Refining an antibody against a bacterial carrier domain

The target is a bacterial carrier domain-containing protein, and the sequence used here may be just one domain of it. The binder is an antibody Fv, made of a heavy and a light variable domain.

Target sequence: MNKKKFLNEIEEIIEVDAETLSGDELLEDLEDWDSLAVMGFIAMVDRQFSMTLDAEKIGQCKSVNDLCGLLGDKVSK

Starting design: VH: EVQLVESGGGLVQPGGSLRLSCAASGFTLSGHRVHWVRQAPGKGLEWVARIGFSSGRTRYADSVKGRFTISADTSKNTAYLQMNSLRAEDTAVYYCARFTIKFTLNVPYEDYWGQGTLVTVSS VL: DIQMTQSPSSLSASVGDRVTITCRASQDIGDLLKYFVAWYQQKPGKAPKLLIYWYSRLQSGVPSRFSGSGSGTDFTLTISSLQPEDFATYYCQQYLLPPLTFGQGTKVEIK

The predicted pose of the binder on its target:
């Protein structure tokens, strides 16, 4: 998955328009980064990569780029 | 210096209407959600509605759906609760609140409540 | 909807007592629930005050005698040594799934 597709998955989860996110956004500034978004993110990662993300690691993320970092090499730059 | 202040409560007959206001000062509501939570006399807390201030997206408890409308005016940094078709069971103190429901550990968790405004629905 | 059931509904205690309040969710919705459980304190005529979020994280400015624990559907608020200012009503809350729901409350009274 390339980074543009990763950002689009996040945009769909938080219901903002495509090509809105750059990756530098702070999660604390995203109005809809809530419980449902976290559930959607965990489900997307499981579906796309068969990975089970640790919720505590998600909570430690500051930015959308940090979320991308949890996936390592599965997301190309 | 951060405050939420409710206003607009009062006595109203069944079937009547009221509009509550929740004005914020010391911080902006943009990028946040505002909630209304009510408490009937001698009873517990009941969540009523929320609005995302930037998105305008709303959710309602089933007990008020179709009768209450939450709205926001970003220019006035104020949320509103329009309450129509009021019933005796709507009698409560109504609080507005800003919960930090975002899933991040890297910022202080912030939780702000107003002082409440009393709505009494009685003939 | 997820209902939160608190136990006990009320209790009487003395200053210095250890107090334990429990809260049970009506549904097992997996491992995420605990990250979206909060505890509130409310005194008469006042708005609720957040004590605990993320089931066990202490809010800034809350005394360390308050603690939270739990897993699955079962959560606990503990006051290790009750102080005069702790006589209040306590509520648990889940904010994982809408509608947001509170427990019915536990009134802690002076013995």
């Amino acid at each position: 998955m390339n980074k543009k597709k990763f950002l689009n998955e996040i945009e769909e989860i938080i219901e903002v328009d495509a090509e809105t996110l750059s990756g530098d956004e702070l999660l604390e500034d995203l109005e809809d980064w809530d419980s449902l978004a976290v559930m959607g993110f965990i489900a997307m990662v499981d579906r796309q990569f068969s990975m089970t993300l640790d919720a505590e690691k998600i909570g430690q993320c500051k930015s959308v780029n940090d979320l991308c970092g949890l996936l390592g090499d599965k997301v190309s730059k | 210096e951060v405050q939420l202040v409710e206003s607009g409560g009062g006595l109203v007959q069944p079937g009547g209407s009221l509009r509550l206001s929740c004005a914020a000062s010391g911080f902006t509501l943009s990028g946040h959600r505002v909630h209304w939570v009510r408490q009937a006399p001698g009873k517990g807390l009941e969540w009523v509605a929320r609005i995302g201030f930037s998105s305008g997206r709303t959710r309602y408890a089933d007990s008020v759906k179709g009768r209450f409308t939450i709205s926001a005016d970003t220019s006035k940094n104020t949320a509103y609760l329009q309450m129509n078709s009021l019933r005796a069971e709507d009698t409560a103190v109504y609080y507005c609140a800003r919960f930090t429901i975002k899933f991040t550990l890297n910022v202080p968790y912030e939780d702000y409540w107003g002082q409440g405004t009393l709505v009494t629905v009685s003939s | 909807d997820i209902q939160m059931t608190q136990s006990p509904s009320s209790l009487s205690a003395s200053v210095g007592d250890r107090v334990t309040i429990t809260c049970r969710a009506s549904q097992d919705i997996g491992d995420l629930l605990k990250y979206f459980v909060a505890w509130y304190q409310q005194k008469p005529g006042k708005a609720p005050k957040l004590l605990i979020y993320w089931y066990s994280r202490l809010q800034s400015g809350v005394p360390s005698r308050f603690s939270g624990s739990g897993s699955g559907t079962d959560f606990t608020l503990t006051i290790s040594s009750l102080q005069p200012e702790d006589f209040a009503t306590y509520y648990c809350q889940q904010y994982l799934l809408p509608p947001l729901t509170f427990g019915q409350g536990t009134k802690v009274e002076i013995k």

The site on the target includes an acidic stretch from E28 to D34, with E15 nearby. Next to it lie the helical residues S35, L36, V38 and M39, and a segment running from A55 to K62. Numbering is sequential along each chain rather than by an antibody scheme, and binder residues always carry the label heavy or light. All structures and binding effects described here are computed, and none is measured. Each round starts from the working design, meaning the best one so far.

The first round substitutes L to G at light position 97, in CDR-L3, where the leucine rests against target M39. Built from the starting design, this variant is predicted to be the weaker binder, so it is set aside. Glycine makes no steady contact, light P98 leaves target L36, and heavy R50 loses its salt bridge to target D34. Removing the side chain probably costs nonpolar contact and loosens the loop.

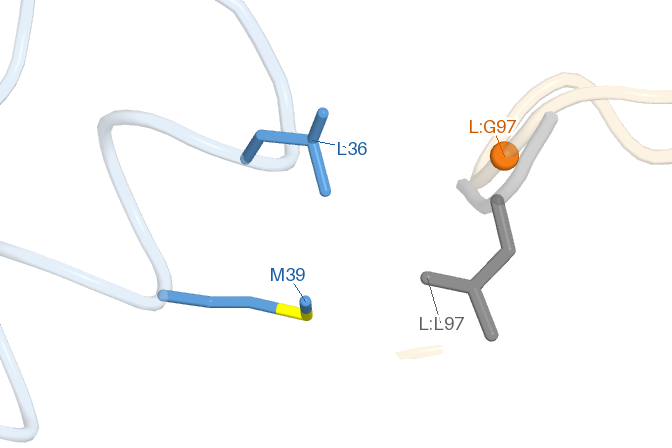
Light L to G at position 97 beside target L36 and M39, with the old side chain in gray, the new one in orange and target residues in blue. In every panel, a dashed line is a polar contact in that particular model; the text counts only contacts that most of the models share.

Round two combines F to T at heavy position 103, T to N at heavy position 104 and P to M at light position 98. In CDR-H3, heavy F103 hydrogen-bonds through its backbone to target W33 and sits against V38, A55, I58 and G59, while heavy T104 touches target E28. Light P98 meets target L36. For this variant, the predicted strength of binding shrinks, and it is dropped. Heavy T103 touches only target W33 and V38, without the hydrogen bonds. Heavy N104 turns to target K62, and light M98 finds no lasting partner. Losing the buried ring is a plausible cause, though the substitutions cannot be separated.

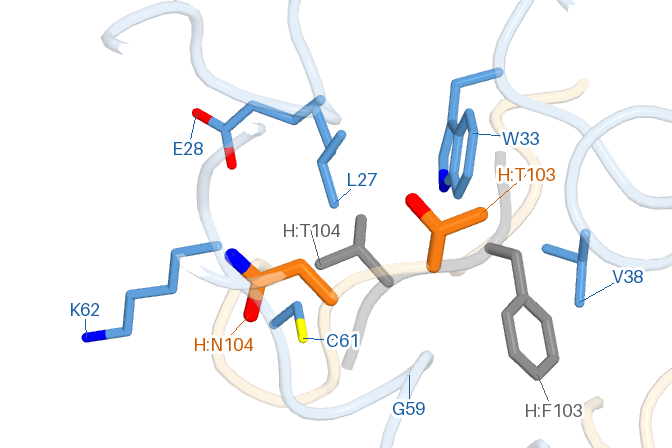
Heavy F to T at position 103 and T to N at position 104, with target residues including E28, W33, V38 and K62.

Round three makes G to A at heavy position 52, F to L at light position 36 and L to M at light position 96. Heavy G52 grazes target E31, light F36 leans on target S35, and light L96 contacts target M39 while its backbone hydrogen-bonds to S35. According to the prediction, these changes make the binder worse at holding the target, and none is kept. The new residues retain the same partners, but heavy S55 loses a hydrogen bond to target E31, and heavy R57 loses one to target E15. CDR-H2 may have shifted, though no single substitution can be blamed.

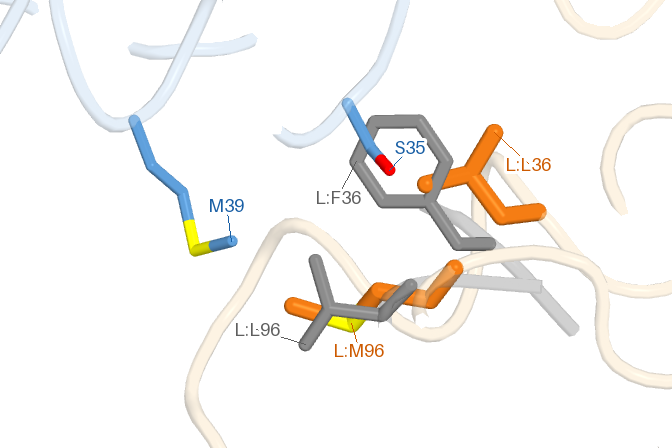
Light L to M at position 96 and F to L at position 36, with target S35 and M39.

Round four tries L to F at light position 96 alone, replacing the leucine that contacts target S35 and M39. The binder bearing it is predicted to engage the target more tightly, and it becomes the working design. Phenylalanine keeps the backbone hydrogen bond and lies against both residues. Light L97 moves from target M39 to L36, while the heavy R50 salt bridge and a light Y95 hydrogen bond disappear. The broader ring probably covers this helix well enough to outweigh those losses.

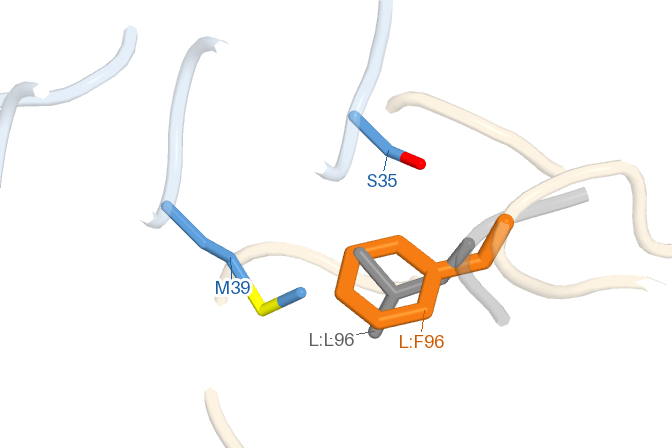
Light L to F at position 96, with target S35 and M39.

Round five substitutes Y to L at light position 35, a CDR-L1 residue that now only brushes target E56. Binding-wise, the variant is predicted to be greatly impaired, and the tyrosine stays. Leucine makes only faint contact with target A55 and E56, which does not explain so large an effect. The tyrosine may support the surrounding loops.

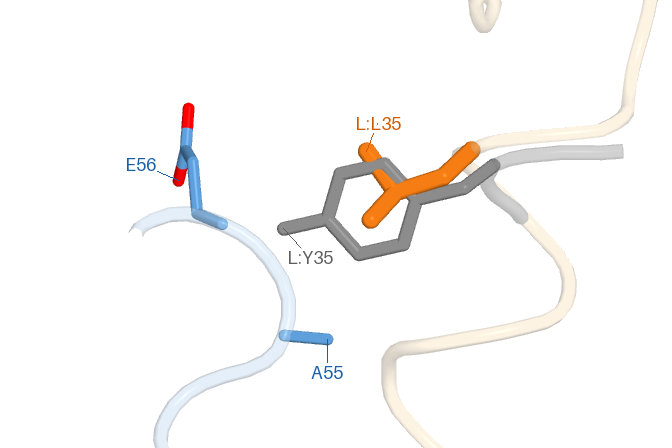
Light Y to L at position 35, with target A55 and E56.

Round six pairs R to Y at heavy position 33 with V to L at light position 37. Heavy R33, in CDR-H1, forms salt bridges with target D32 and D34, while light V37 has no steady contact. The new sequence is predicted to bind more tightly, so both substitutions carry forward. Heavy Y33 lies against target E31 and hydrogen-bonds to D32, heavy I101 gains contact with target D34, and light L37 remains off the interface. Exposed salt bridges compete with water, so a ring with a hydroxyl may serve better here, but the credit belongs to the pair.

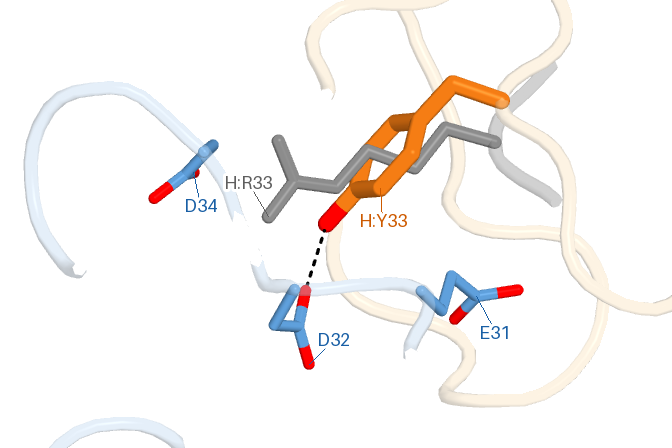
Heavy R to Y at position 33, with target E31, D32 and D34.

Round seven makes three heavy substitutions: H to Y at position 32, R to K at position 57 and T to G at position 104. Heavy H32 skims target E31, heavy R57 forms salt bridges with target E15 and D32, and heavy T104 rests on target L27 and E28. Compared with the working design, this variant is predicted to be a far weaker binder, and it is discarded. It cannot be placed reliably on the target, so there are no new contacts to interpret.

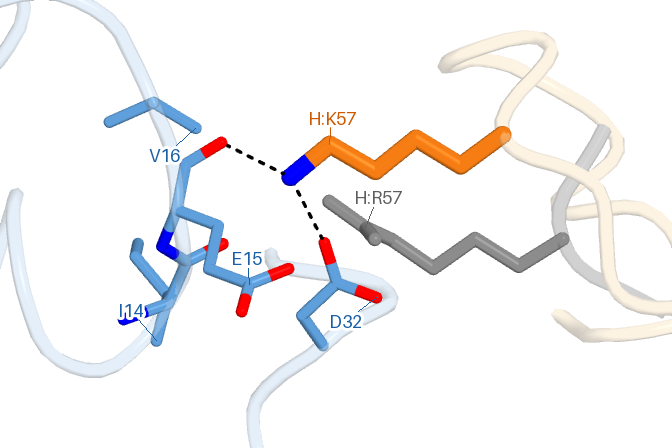
Heavy R to K at position 57, with target I14, E15, V16 and D32.

Round eight brings G to K at heavy position 31, H to Y at heavy position 32 and G to E at light position 30. Both heavy residues are in slight contact with target E31, and light G30 has no regular partner. The predicted strength of binding grows, and all three enter the working design. Heavy K31 forms a salt bridge with target D29, while heavy Y32 still only skims target E31. Light E30 grazes target M39, and light I29 now settles against it. The added charge pair is an appealing explanation, although it is not tested alone.

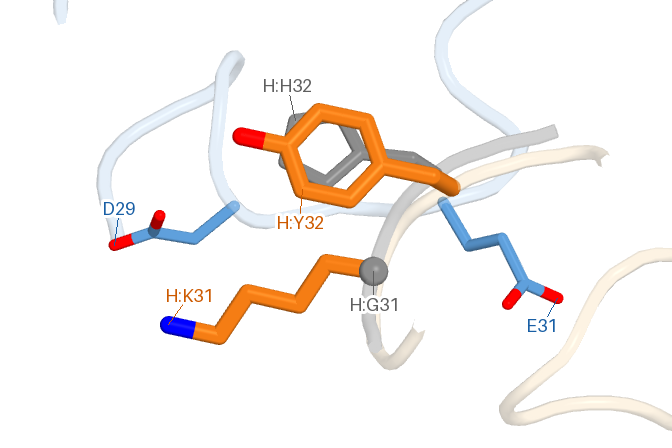
Heavy G to K at position 31 and H to Y at position 32, with target D29 and E31.

Round nine substitutes F to S at light position 36, where the ring leans on target S35. According to the prediction, this makes the binder far worse at holding the target, so the phenylalanine remains. Serine gains a hydrogen bond to target S35, but CDR-H3 contacts rearrange, with heavy I101, T104 and L105 leaving target D34, L27 and E56, respectively. A hydrogen bond apparently cannot replace the bulk that helps position the neighboring loop.

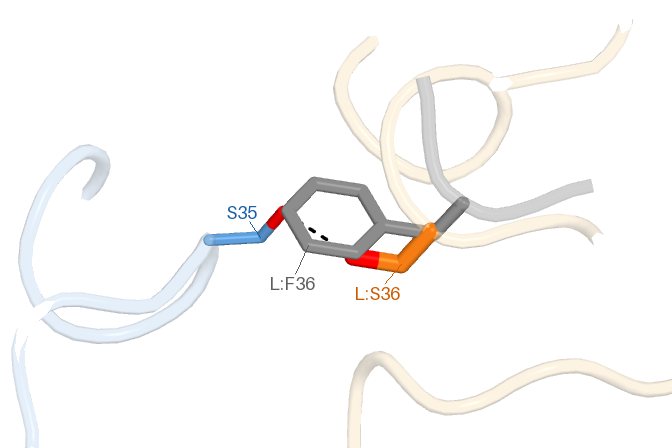
Light F to S at position 36, with target S35.

Round ten tries N to G at heavy position 106. The asparagine hydrogen-bonds to the backbone of target Q60 and C61 and touches K62. This binder is expected to engage the target less tightly than the working design does, and it is left behind. Glycine merely brushes target G59. The likely cost is the side-chain amide, which suits exposed backbone because it can both donate and accept hydrogen bonds.

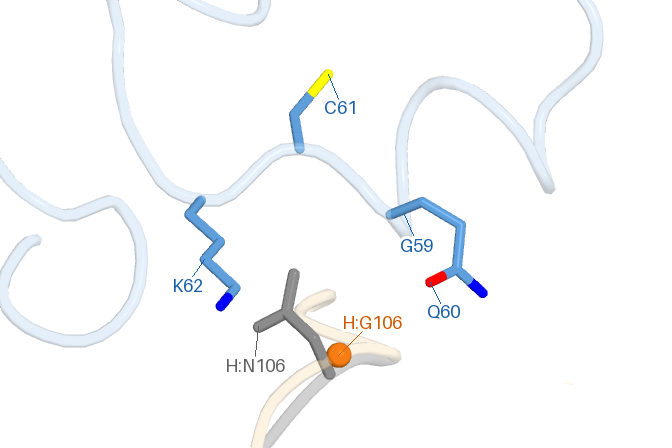
Heavy N to G at position 106, with target G59, Q60, C61 and K62.

Round eleven combines S to N at heavy position 55 with I to P at light position 29. Heavy S55 hydrogen-bonds to target E31, and light I29 touches target M39. Predicted binding is impaired, and neither substitution is kept. Heavy N55 retains the bonds to target E31 and adds one to D32, but light P29 loses its contact and light L32 leaves target V38. Proline may distort CDR-L1 enough to outweigh the polar gain, though either change could be responsible.

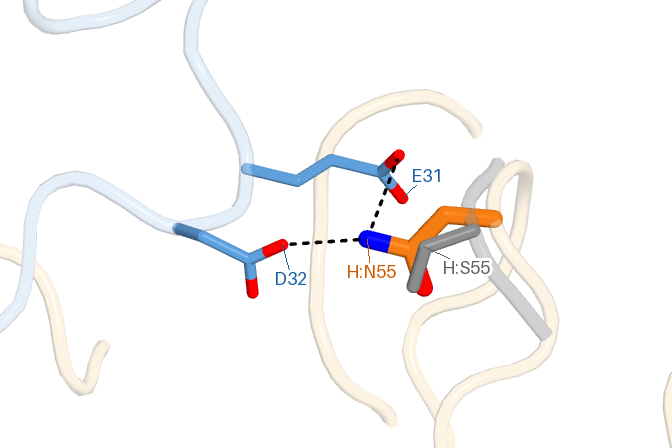
Heavy S to N at position 55, with target E31 and D32.

Round twelve substitutes Y to H at light position 35, the tyrosine at the edge of target E56. The sequence containing it is predicted to bind far more loosely, so it is rejected. Histidine settles against target A55, while heavy L105, light L32 and light L97 lose contact with target E56, V38 and L36, respectively. These scattered changes suggest that a smaller, more polar ring supports the loops poorly.

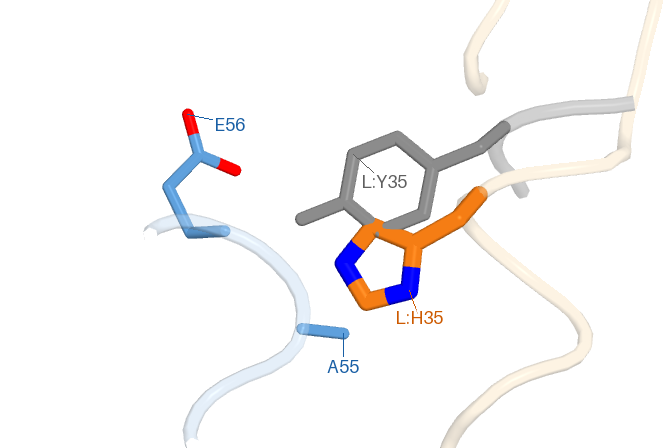
Light Y to H at position 35, with target A55 and E56.

Round thirteen makes F to L at heavy position 103, whose ring sits among target V38, A55, I58 and G59 and whose backbone bonds to W33. Built from the working design, the variant is predicted to be a far weaker binder and goes no further. Leucine reaches the same pocket but loses the hydrogen bonds to target W33, as threonine does in round two. Heavy T104 also leaves target L27 and E28. New polar contacts to target D34 evidently do not compensate, and the ring probably sets the depth at which the loop sits.

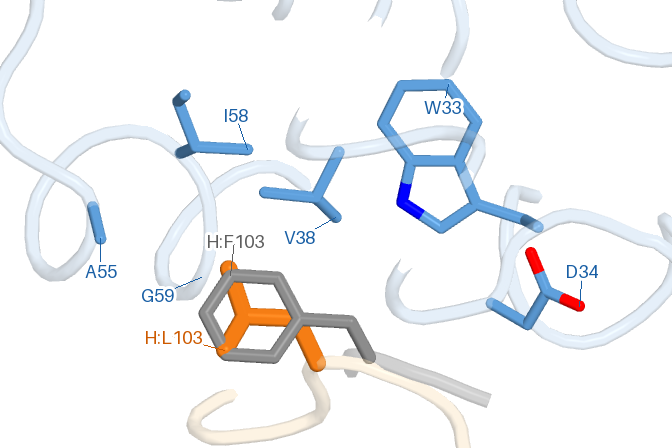
Heavy F to L at position 103, with target W33, D34, V38, A55, I58 and G59.

Round fourteen tries R to K at heavy position 57 alone. The arginine pairs with target E15 and D32 and hydrogen-bonds to the backbone of E15. The predicted strength of binding persists at about the same level, and the working design keeps arginine. Lysine preserves the salt bridges without the backbone bond, suggesting that charge is what counts. With heavy Y32 also tolerated, suspicion for round seven falls on the glycine at heavy position 104, or on the combination.

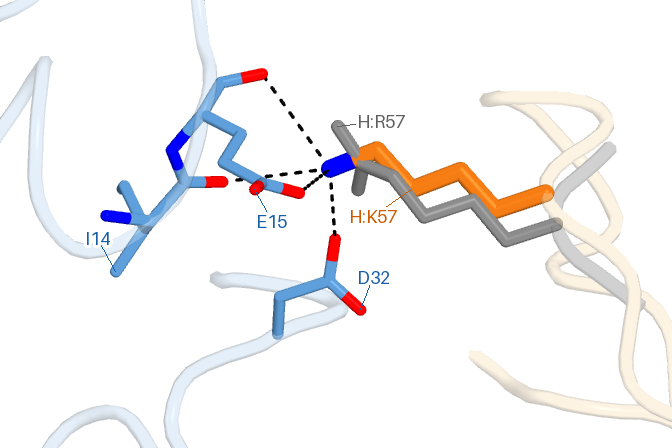
Heavy R to K at position 57, with target I14, E15 and D32.

Round fifteen substitutes Y to W at light position 35, again replacing the slight contact with target E56. According to the prediction, the binder is about as good at holding the target as before, so the tyrosine is retained. Tryptophan lies against target E56, and other contacts hold. A large aromatic ring seems to supply what leucine and histidine cannot.

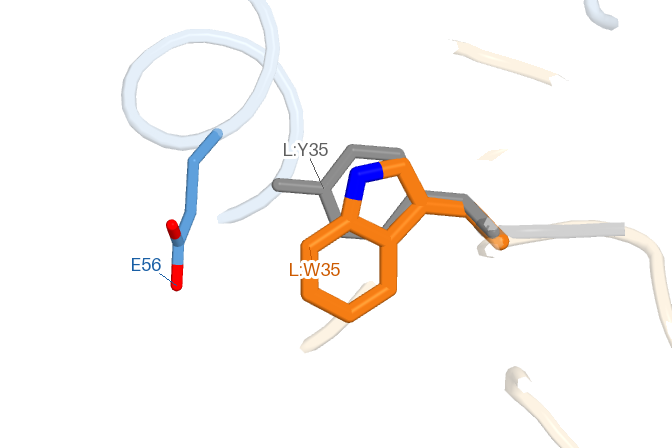
Light Y to W at position 35, with target E56.

Round sixteen makes E to Y at light position 30, where the glutamate just reaches target M39. The binder bearing it is predicted to engage the target far less tightly, and it is set aside. No trustworthy pose emerges, and the slight original contact does not explain the loss. A bulky ring might crowd the helix or disturb CDR-L1.

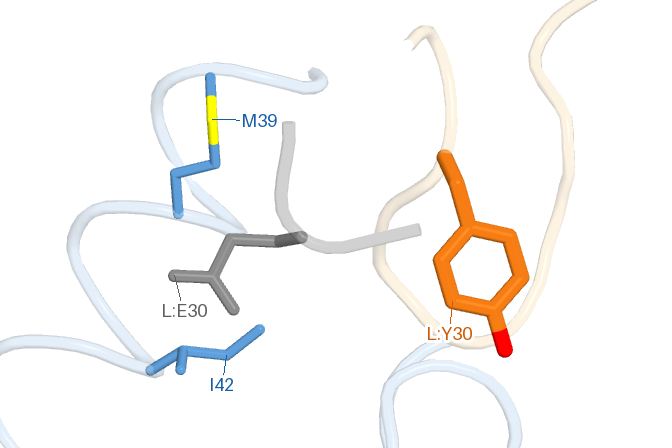
Light E to Y at position 30, laid onto the earlier design's pose, with target M39 and I42.

Round seventeen substitutes Y to K at light position 35, beside target E56. Binding-wise, the variant is predicted to be greatly impaired, and it is not adopted. Lysine could in principle pair with that glutamate, but the complex has no dependable pose. The result again suggests that this position needs a large ring.

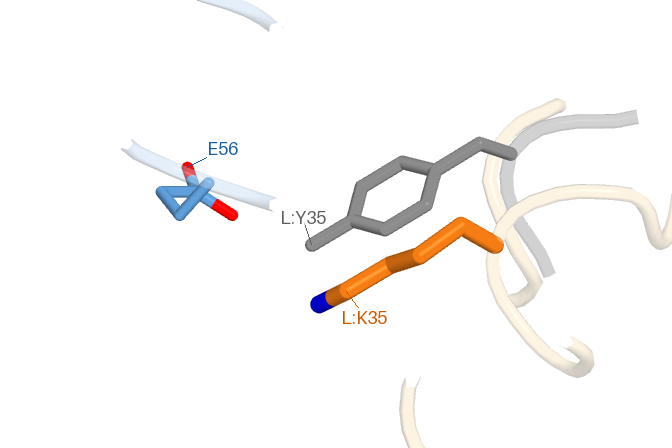
Light Y to K at position 35, with target E56.

The best design overall is the one from round eight. It carries heavy K31, Y32 and Y33 and light E30, L37 and F96. It is predicted to bind far better than the starting design, and its interface is modelled with confidence.

Final design: VH: EVQLVESGGGLVQPGGSLRLSCAASGFTLSKYYVHWVRQAPGKGLEWVARIGFSSGRTRYADSVKGRFTISADTSKNTAYLQMNSLRAEDTAVYYCARFTIKFTLNVPYEDYWGQGTLVTVSS VL: DIQMTQSPSSLSASVGDRVTITCRASQDIEDLLKYFLAWYQQKPGKAPKLLIYWYSRLQSGVPSRFSGSGSGTDFTLTISSLQPEDFATYYCQQYFLPPLTFGQGTKVEIK

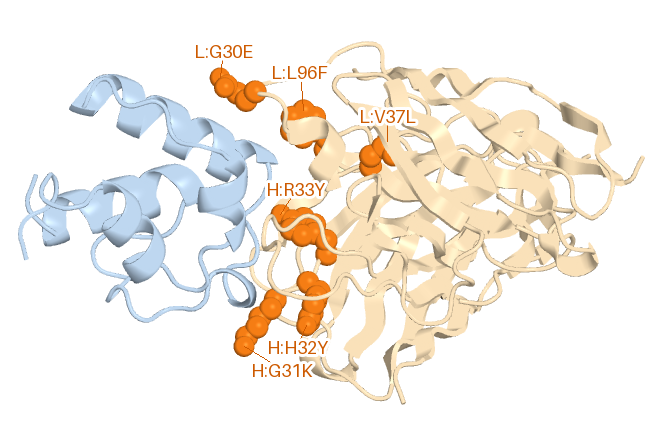
The whole final complex, with the target in pale blue, the binder in pale orange and side chains that differ from the start as orange spheres.

The predictions favor a binder that anchors CDR-H3 with phenylalanine at heavy position 103, filling the pocket of target V38, A55, I58 and G59 while its backbone bonds to W33. Heavy N106 adds an amide for the target backbone at Q60 and C61. Along the target helix from S35 to M39, they favor substantial nonpolar side chains, namely light F36, F96 and L97. Light position 35 calls for tyrosine or tryptophan despite its modest contact.

Around the acidic patch, the favored design mixes charges with hydrogen-bond donors. Arginine or lysine at heavy position 57 meets target E15 and D32, and heavy S54 and S55 meet target E31. Heavy K31 and Y33 reach target D29 and D32, though each is supported only as part of a group. The predictions argue against shrinking the aromatic anchors, putting glycine at heavy position 106 or light position 97, placing tyrosine at light position 30, and giving up a well-fitted ring for the sake of a hydrogen bond.